The target is a bacterial DUF3024 domain-containing protein.

Target sequence: MRNELDLSFRVQGQSVEIFEIRPMWREPDKKIEGSVAKATYVKTSKVWKVYWQRADLKWHSYKPNPQVKTLAEFLEVVDRDEYACFFG

Starting antibody Fv, with heavy (HC) and light (LC) chains each numbered sequentially: VH: EVKLVESGGDLVKPGGSLKLSCAASGFTFSRYYMSWVRQTPDKRLEWVATISSGGSSTYYPDSVKGRFTISRDNAKNTLYLQMSSLKSEDTAMYYCARLMITTRGLFYYWGQGTTVTVSS VL: DIELTQSPSSLTVTAGEKVTMSCKSSQSLYRSSNGVDYLTWYQQKPGQPPKLLIYWASIRASGVPDRFTGSGSGRDFTLTISSVQAEDLAVYYCQNSLTDPTTFGAGTKLELK

In silico complex, binder last:
């Protein structure tokens, strides 16, 4: 079976999280989720703070764009993956 | 900058075949779902085909299923559409589109299009 | 297949006026698993390919001016241009991006006096 990048997202409160969906190696009927990126809206400053998940499985500020003004900008930052942080 | 350039549009007779190409640059081509979308002379837009980032899954509406084949060469950054058994209804401007990585079905970048005319 | 009905088919307005156009879906475009309405708007200026304008019913794509607002949910969606500019002359299409096949409305043509 060919490996492909399969992504989804969820909205939880003021956060949007992007995660990767992959079949389990020994149980291809089952799916696992791996966190990729999230953005959290800060109402007082009206910005989205951008995070990515590193190998330590912790959320880190995305230093190239630590905040963006709109959700669309966050989705586009992840889409471009300019520094190969989100999808390696 | 993301750039998509279609080519291969031509005048063909009904029942004929034609292969369209789309040259991609400005992004990591192999990470993205790609689609063909056409615009008929009455200006209606119709989705034609979608291919997964690695090429293992392809999707078509009933109107072209069995006649059109979408494919890609990730080493050449090129998307293809092989059309066969062409009908007059297939006359359209054919656009190459890159989907947004997080939302399938969303055509974020479009090429300039290439014109296919099916006429006797 | 989901049908999208856009109205009106065309509009003629004066620059600076507010414009509202409708897209109605034969079925709900809401996906409860992620809380999003999968309605997309495109702008197509004469001689150009379509350009993404709004997705998820209300999210403006990057570079789209604030005067464009998408709203609505479920089956009923609206695109509003708060103060029409000369460069807004275009056909506006809505798209169902929820289901297979993905489908488009017939478009609303915006003309300026």
């Amino acid at each position: 079976m060919r490996n492909e990048l399969d992504l989804s997202f969820r909205v939880q409160g003021q956060s949007v999280e992007i995660f990767e969906i992959r079949p389990m190696w020994r149980e291809p009927d089952k799916k696992i989720e791996g966190s990729v990126a999230k953005a959290t809206y800060v109402k007082t400053s009206k910005v989205w703070k951008v995070y990515w998940q590193r190998a330590d499985l912790k959320w880190h500020s995305y230093k190239p764009n630590p905040q963006v003004k709109t959700l669309a900008e966050f989705l586009e930052v992840v889409d471009r993956d300019e520094y190969a942080c989100f999808f390696g | 900058e993301v750039k998509l350039v279609e080519s291969g549009g031509d005048l063909v007779k009904p029942g004929g075949s034609l292969k369209l190409s789309c040259a991609a640059s400005g992004f990591t081509f192999s990470r993205y779902y790609m689609s063909w979308v056409r615009q008929t002379p009455d200006k209606r837009l119709e989705w034609v085909a979608t291919i997964s980032s690695g090429g293992s899954s392809t999707y078509y509406p009933d109107s072209v299923k069995g006649r059109f084949t979408i494919s890609r060469d990730n080493a050449k950054n090129t998307l293809y559409l092989q059309m066969s058994s062409l009908k007059s209804e297939d006359t359209a401007m054919y656009y190459c589109a890159r989907l947004m990585i997080t939302t399938r079905g969303l055509f974020y970048y479009w090429g300039q299009g290439t014109t296919v005319t099916v006429s006797s | 297949d989901i049908e999208l009905t856009q109205s009106p088919s065309s509009l003629t307005v004066t620059a600076g006026e507010k414009v509202t156009m409708s897209c109605k879906s034969s079925q709900s475009l809401y996906r409860s698993s992620n809380g999003v309405d999968y309605l997309t708007w495109y702008q197509q200026k004469p001689g150009q390919p379509p350009k993404l304008l709004i997705y998820w019913a209300s999210i403006r794509a990057s570079g789209v001016p604030d005067r464009f607002t998408g709203s609505g949910s479920g089956r009923d969606f609206t695109l509003t241009i708060s103060s029409v500019q000369a460069e807004d002359l275009a056909v506006y299409y809505c798209q169902n991006s929820l289901t297979d096949p993905t489908t488009f409305g017939a478009g609303t043509k915006l003309e300026l006096k």

All structures and outcomes described here were computed, and none was measured.

The first candidate, LC A61M, was predicted to be tolerated, with no real change from the start. In CDR-L2, alanine had only grazed target Glu76, whereas the longer methionine rested against it. HC Met100 also came against that glutamate, but HC Tyr108 lost its hydrogen bond to it. Gain and loss may have cancelled, and the starting design was kept.

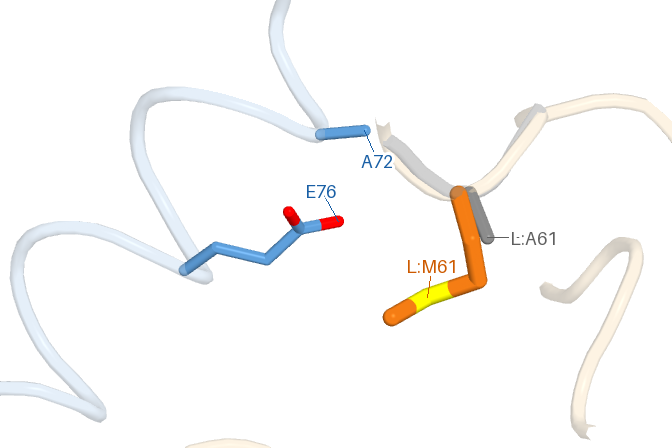
LC A61M beside target Ala72 and Glu76, with the old side chain gray, the new one orange and target residues blue. Here and below, any dashes link polar atoms that lie close in one sampled model; some don't hold up in repeat predictions, and the text doesn't count them.

LC S62V, one position along, was computed to be favorable. Serine had hydrogen-bonded to target Glu76 through both backbone and side chain. Valine kept the backbone bond and lay against Ala72, Glu73 and Glu76 on the target helix. New hydrogen bonds also joined LC Tyr55 to target Glu76 and HC Thr102 to the backbone of target Leu75. Glutamate has a nonpolar stem beneath its charged tip, which may explain why a small hydrophobic residue suited this acidic stretch. This became the best design so far.

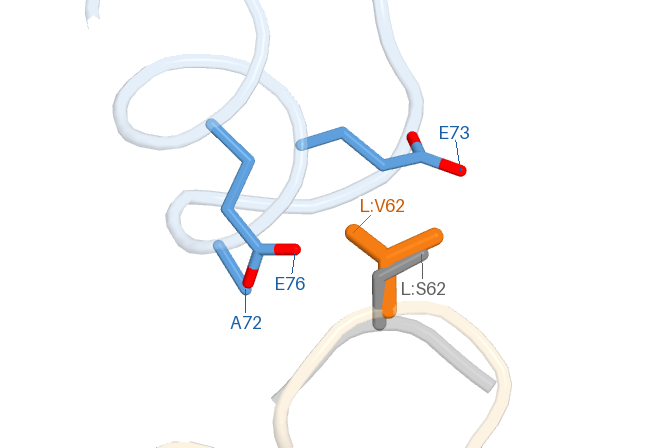
LC S62V with target Ala72, Glu73 and Glu76.

Next came LC Y38R, which was predicted to be advantageous. Local contacts did not explain why, since tyrosine and arginine at this CDR-L1 position both only brushed target Phe9. The differences lay in the other chain: HC Tyr33 gained a hydrogen bond to target Asp6 and HC Ser53 gained bonds to target Glu4, while HC Met100 and Thr102 gave up contacts with the target helix. The substitution was carried forward.

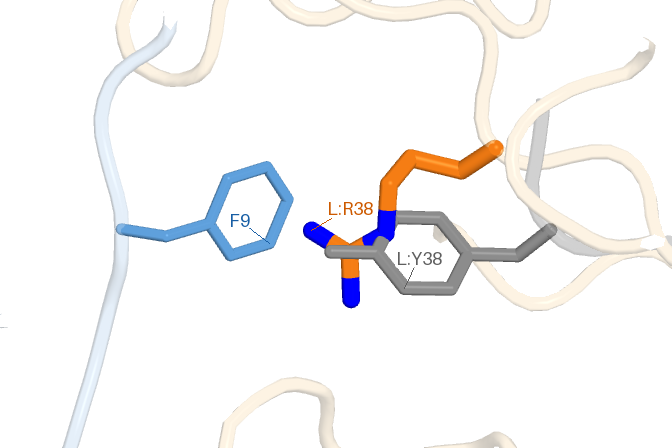
LC Y38R near target Phe9.

HC S53R was computed to be unfavorable. This CDR-H2 serine had hydrogen-bonded to target Glu4 through backbone and side chain, and also to the backbone of target Leu5. Arginine made none of these bonds, and HC Arg31 and Ile101 lost their packing against that leucine. A positive charge near a glutamate can look attractive, but close hydrogen bonding here probably depended on the fit of the small serine, which was retained.

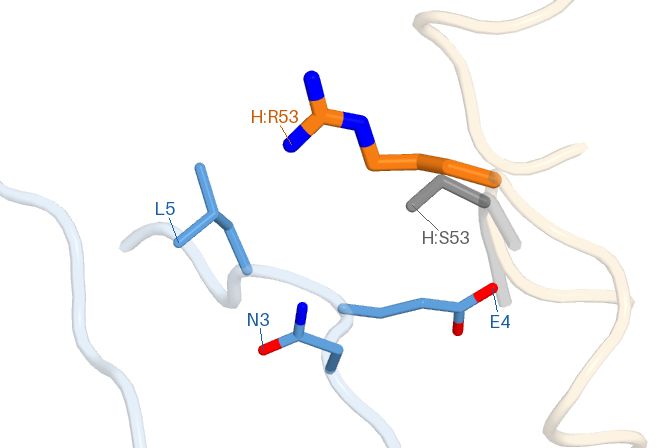
HC S53R with target Asn3, Glu4 and Leu5.

The candidate LC W56I was predicted to be severely damaging. From CDR-L2, tryptophan had spanned target Phe9, on a strand, and target Leu71 and Leu75, on the helix. Isoleucine reached only the phenylalanine. Although also hydrophobic, it was presumably too compact to cover a patch spread over two structural elements, and the tryptophan stayed.

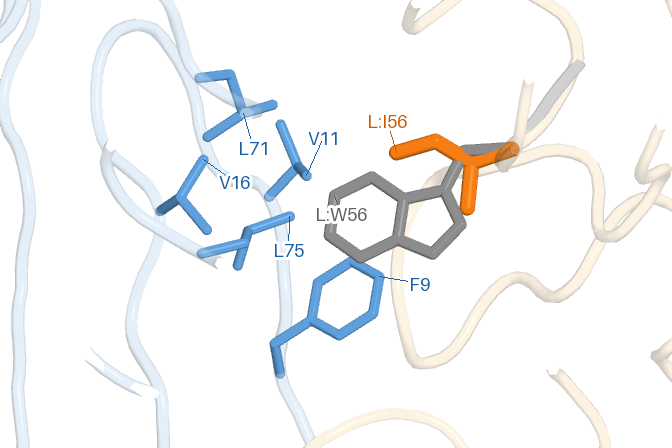
LC W56I among target Phe9, Val11, Val16, Leu71 and Leu75.

For LC S33R, the computed effect was neutral. The CDR-L1 serine had sat at the fringe of the interface, just within reach of target Phe9 and Arg10. Arginine added a glancing contact with target Glu33 but no salt bridge, and HC Arg31 lost its packing against target Phe87. Merely bringing opposite charges near each other seemed to offer little, and the substitution was not adopted.

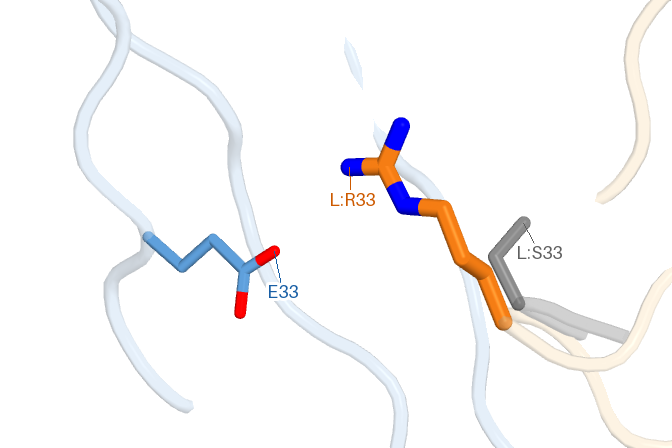
LC S33R near target Glu33.

LC W56M was computed to be strongly unfavorable. Methionine preserved the contacts with target Phe9 and Leu75, and LC Ile59 took up the one it lost with target Leu71. Elsewhere, HC Tyr33 lost its bond to target Asp6 and HC Thr103 came away from target Phe9. Since both isoleucine and methionine fared so poorly, the position probably depended on the broad, rigid face of the indole ring. Tryptophan was again retained.

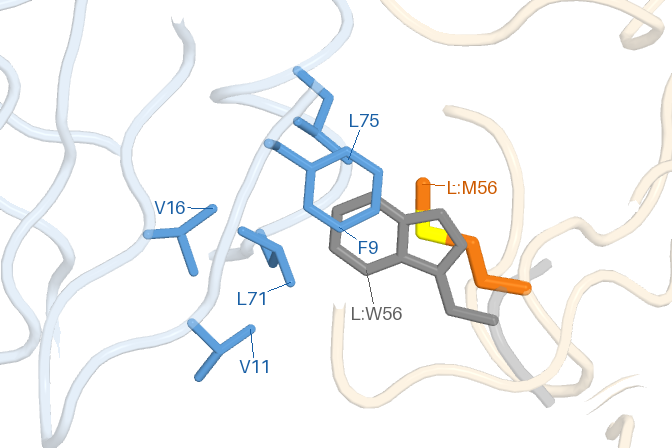
LC W56M among target Phe9, Val11, Val16, Leu71 and Leu75.

The combination HC S56G + HC Y108F + LC R38F was predicted to be advantageous. In CDR-H2, glycine kept the backbone hydrogen bond to target Glu4 while giving up serine's other contacts with it. In CDR-H3, HC Phe108 still lay against target Glu76 and Asp79, without the bond that tyrosine had made to the glutamate. LC Phe38 settled against target Phe9, which arginine had hardly reached, although HC Thr103 lost its contact with that ring.

The new aromatic pairing may have outweighed the loss of two hydrogen bonds, which often contribute little when water can replace them. No substitution was tested alone, however, so none could take the credit. All three entered the best design so far.

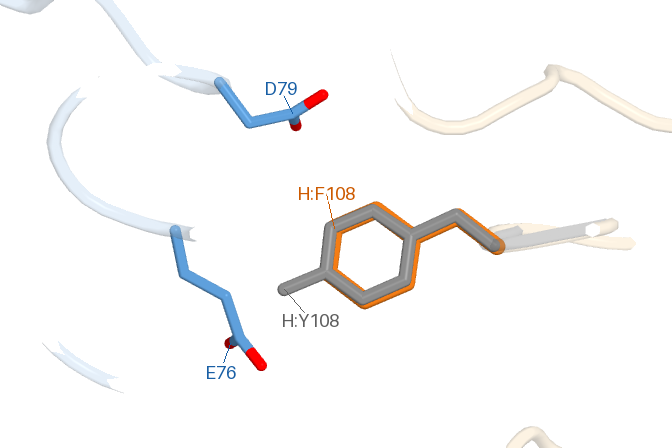
HC Y108F with target Glu76 and Asp79.

HC S52N + HC S53D + LC V62T was predicted to be damaging. Both CDR-H2 serines had hydrogen-bonded to target Glu4. Afterwards HC Asn52 only skimmed target Asn3, and HC Asp53 had no lasting contact, perhaps because the target's Glu4 and Asp6 repelled it. Bonds from HC Tyr33 and Gly54 disappeared too. LC Thr62 hydrogen-bonded to target Glu76 but lacked valine's packing and backbone bond. Either site could have caused the decline, and the candidate was set aside.

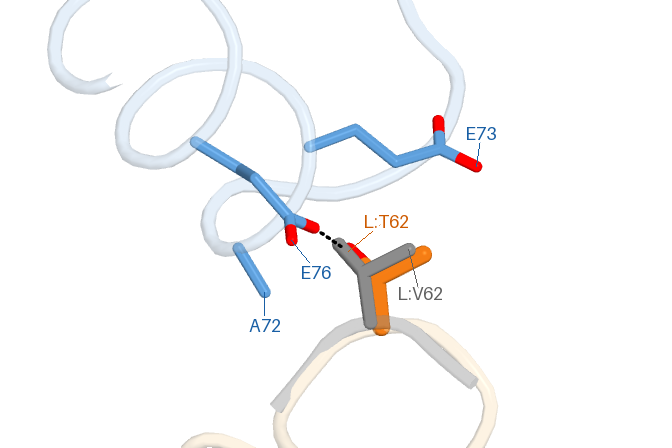
LC V62T with target Ala72, Glu73 and Glu76.

With HC R98H + LC N34I + LC I59L, the computed outcome was highly unfavorable. HC Arg98, at the base of CDR-H3, had formed a salt bridge with target Asp79, which the shorter, mostly uncharged histidine scarcely reached. In CDR-L1, LC Ile34 kept the packing against target Phe9 and the backbone pairing with target Val11, but could not reproduce asparagine's hydrogen bonds to target Ser8 and the Phe9 backbone. At LC position 59, contact shifted from target Ala72 to Leu71. The lost polar interactions were a plausible cause, though their effects could not be separated. None of the three was kept.

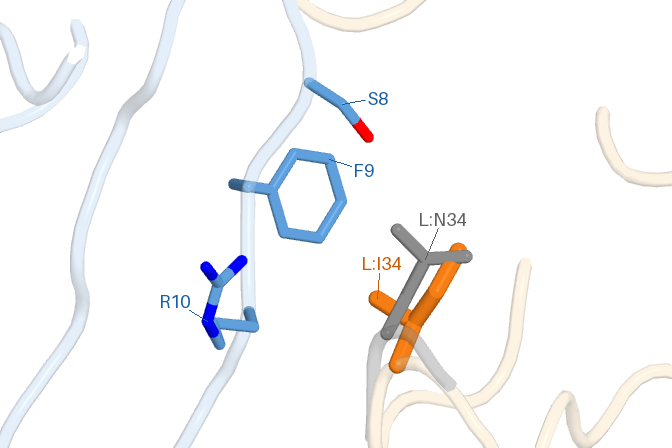
LC N34I beside target Ser8, Phe9 and Arg10.

HC Y32N was predicted to be tolerated. The CDR-H1 tyrosine had donated a hydrogen bond to the backbone of target Asp79, whereas asparagine made only marginal contact there. LC Trp56 meanwhile gained packing against target Leu71. The tyrosine's bond appeared dispensable, but with no improvement the best design so far stood.

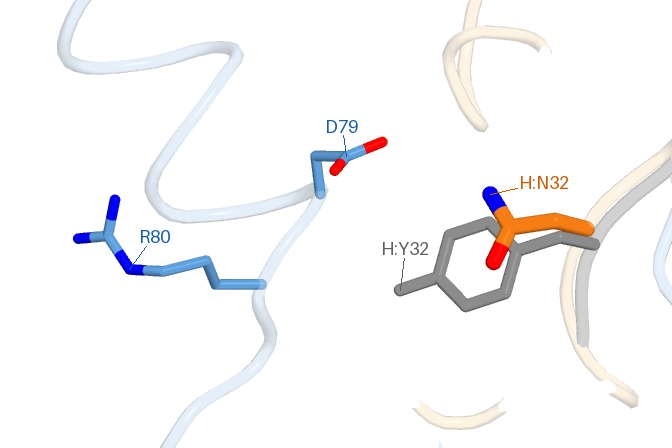
HC Y32N near target Asp79 and Arg80.

The candidate HC T102I + LC Y55M + LC P101S was computed to be favorable. In CDR-H3, threonine had rested on target Ile18, and isoleucine extended that contact to target Leu75. The framework residue LC Met55 lay against the same leucine, as tyrosine had, while neither proline nor serine at LC position 101 in CDR-L3 made steady contact with the target. HC Met100 also gained packing against target Glu76 and Asp79. Fuller nonpolar coverage of the helix was a reasonable explanation, but the gain belonged to the set, and all three were carried forward.

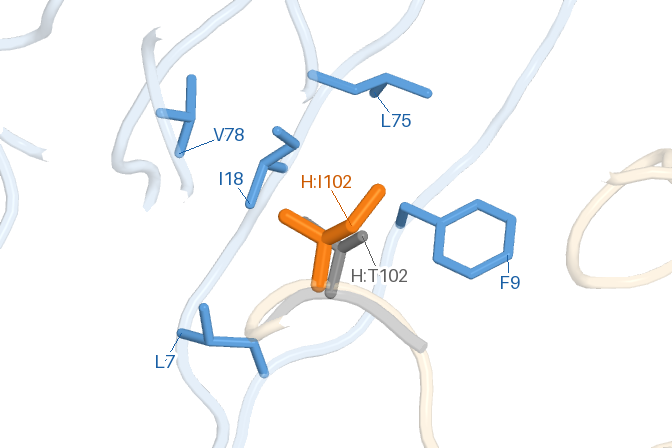
HC T102I among target Leu7, Phe9, Ile18, Leu75 and Val78.

HC I102V made no appreciable difference to the prediction. Valine, one carbon smaller, maintained the contacts with target Ile18 and Leu75 and added one with target Phe9. This hydrophobic site seemed to accept either branched side chain, and isoleucine remained.

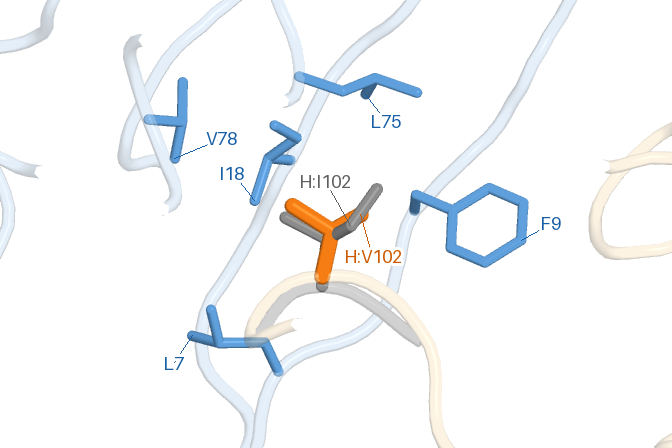
HC I102V among target Leu7, Phe9, Ile18, Leu75 and Val78.

HC I101H + LC W56I + LC A61Y was predicted to be very damaging. In CDR-H3, HC Ile101 had nestled among target Leu5, Leu7, Asp79 and Phe87. Histidine added a hydrogen bond to the aspartate but lost target Leu5, and HC Arg31 lost contacts with target Leu5, Phe87 and Gly88. LC Ile56 kept target Phe9 while surrendering Val11 and Leu75, and LC Tyr61 formed a hydrogen bond to target Glu76. LC W56I had already been very costly alone, so the other two substitutions could not be judged from this result. The new hydrogen bonds did not rescue the candidate, and it was dropped.

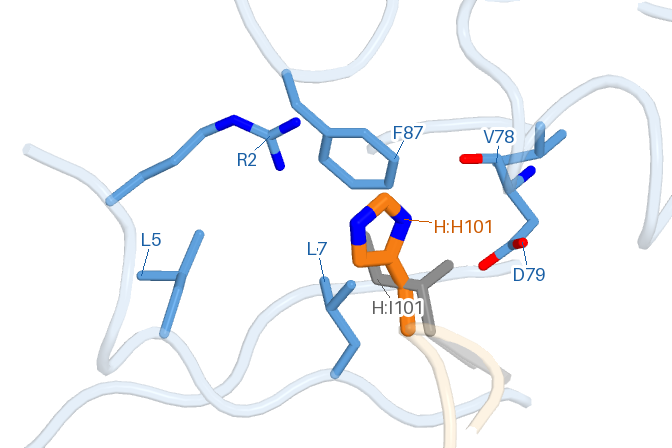
HC I101H among target Arg2, Leu5, Leu7, Val78, Asp79 and Phe87.

The substitution HC M100F was predicted to be tolerated, without benefit. Phenylalanine in CDR-H3 covered the same target residues as methionine: Leu75, Glu76 and Asp79. HC Ile102 gained contacts with target Phe9 and Val78, while HC Arg31 lost a bond to the backbone of target Phe87. Either large nonpolar side chain apparently served, and methionine was kept.

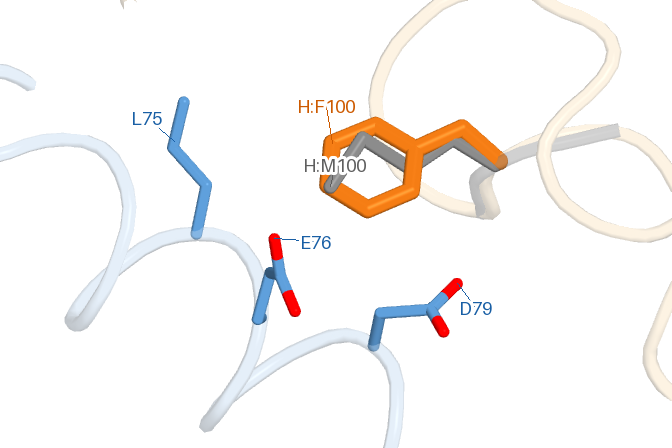
HC M100F with target Leu75, Glu76 and Asp79.

The best design overall was therefore the one produced by HC T102I + LC Y55M + LC P101S. Relative to the start, it carried HC S56G + HC T102I + HC Y108F + LC Y38F + LC Y55M + LC S62V + LC P101S. It was computed to be far more favorable than the starting design, and its interface was modelled with confidence.

Final sequence: VH: EVKLVESGGDLVKPGGSLKLSCAASGFTFSRYYMSWVRQTPDKRLEWVATISSGGGSTYYPDSVKGRFTISRDNAKNTLYLQMSSLKSEDTAMYYCARLMIITRGLFFYWGQGTTVTVSS VL: DIELTQSPSSLTVTAGEKVTMSCKSSQSLYRSSNGVDFLTWYQQKPGQPPKLLIMWASIRAVGVPDRFTGSGSGRDFTLTISSVQAEDLAVYYCQNSLTDSTTFGAGTKLELK

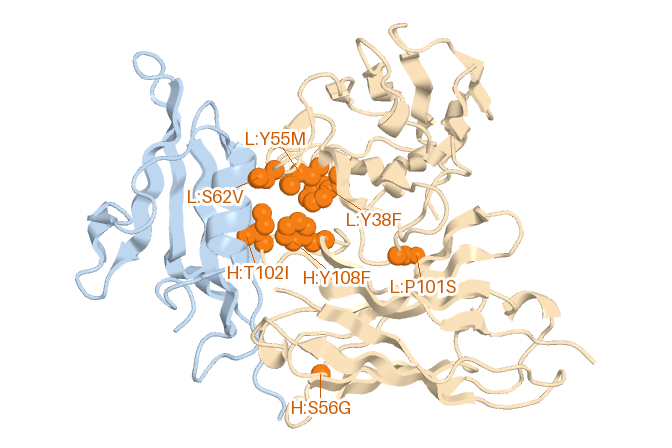
The whole final complex, with the target pale blue, the binder pale orange and side chains that differ from the start shown as orange spheres.

Against this target, the predictions favored broad nonpolar coverage of the surface formed by its Phe9, Val11, Ile18 and Leu75. Tryptophan at LC position 56 was the clearest requirement. Around it, the best design placed phenylalanine at LC 38 and methionine at LC 55, both supported only in combinations. CDR-H3 accepted methionine or phenylalanine at HC 100 and isoleucine or valine at HC 102, while HC Ile101 reached target Leu5, Leu7 and Phe87. At LC 62, valine was preferred to serine against the target helix.

The predictions also favored keeping the polar contacts around that surface: small CDR-H2 residues, especially HC Ser53, at target Glu4 and Leu5; HC Arg98 and Arg31 opposite target Asp79 and Asp81, respectively; and LC Asn34 along the strand bearing target Ser8 and Phe9. They argued against replacing LC Trp56 with a smaller aliphatic side chain or putting a bulky, charged residue at HC 53. Less directly, they warned against giving up the salt bridge from HC Arg98 or the hydrogen bonds from LC Asn34.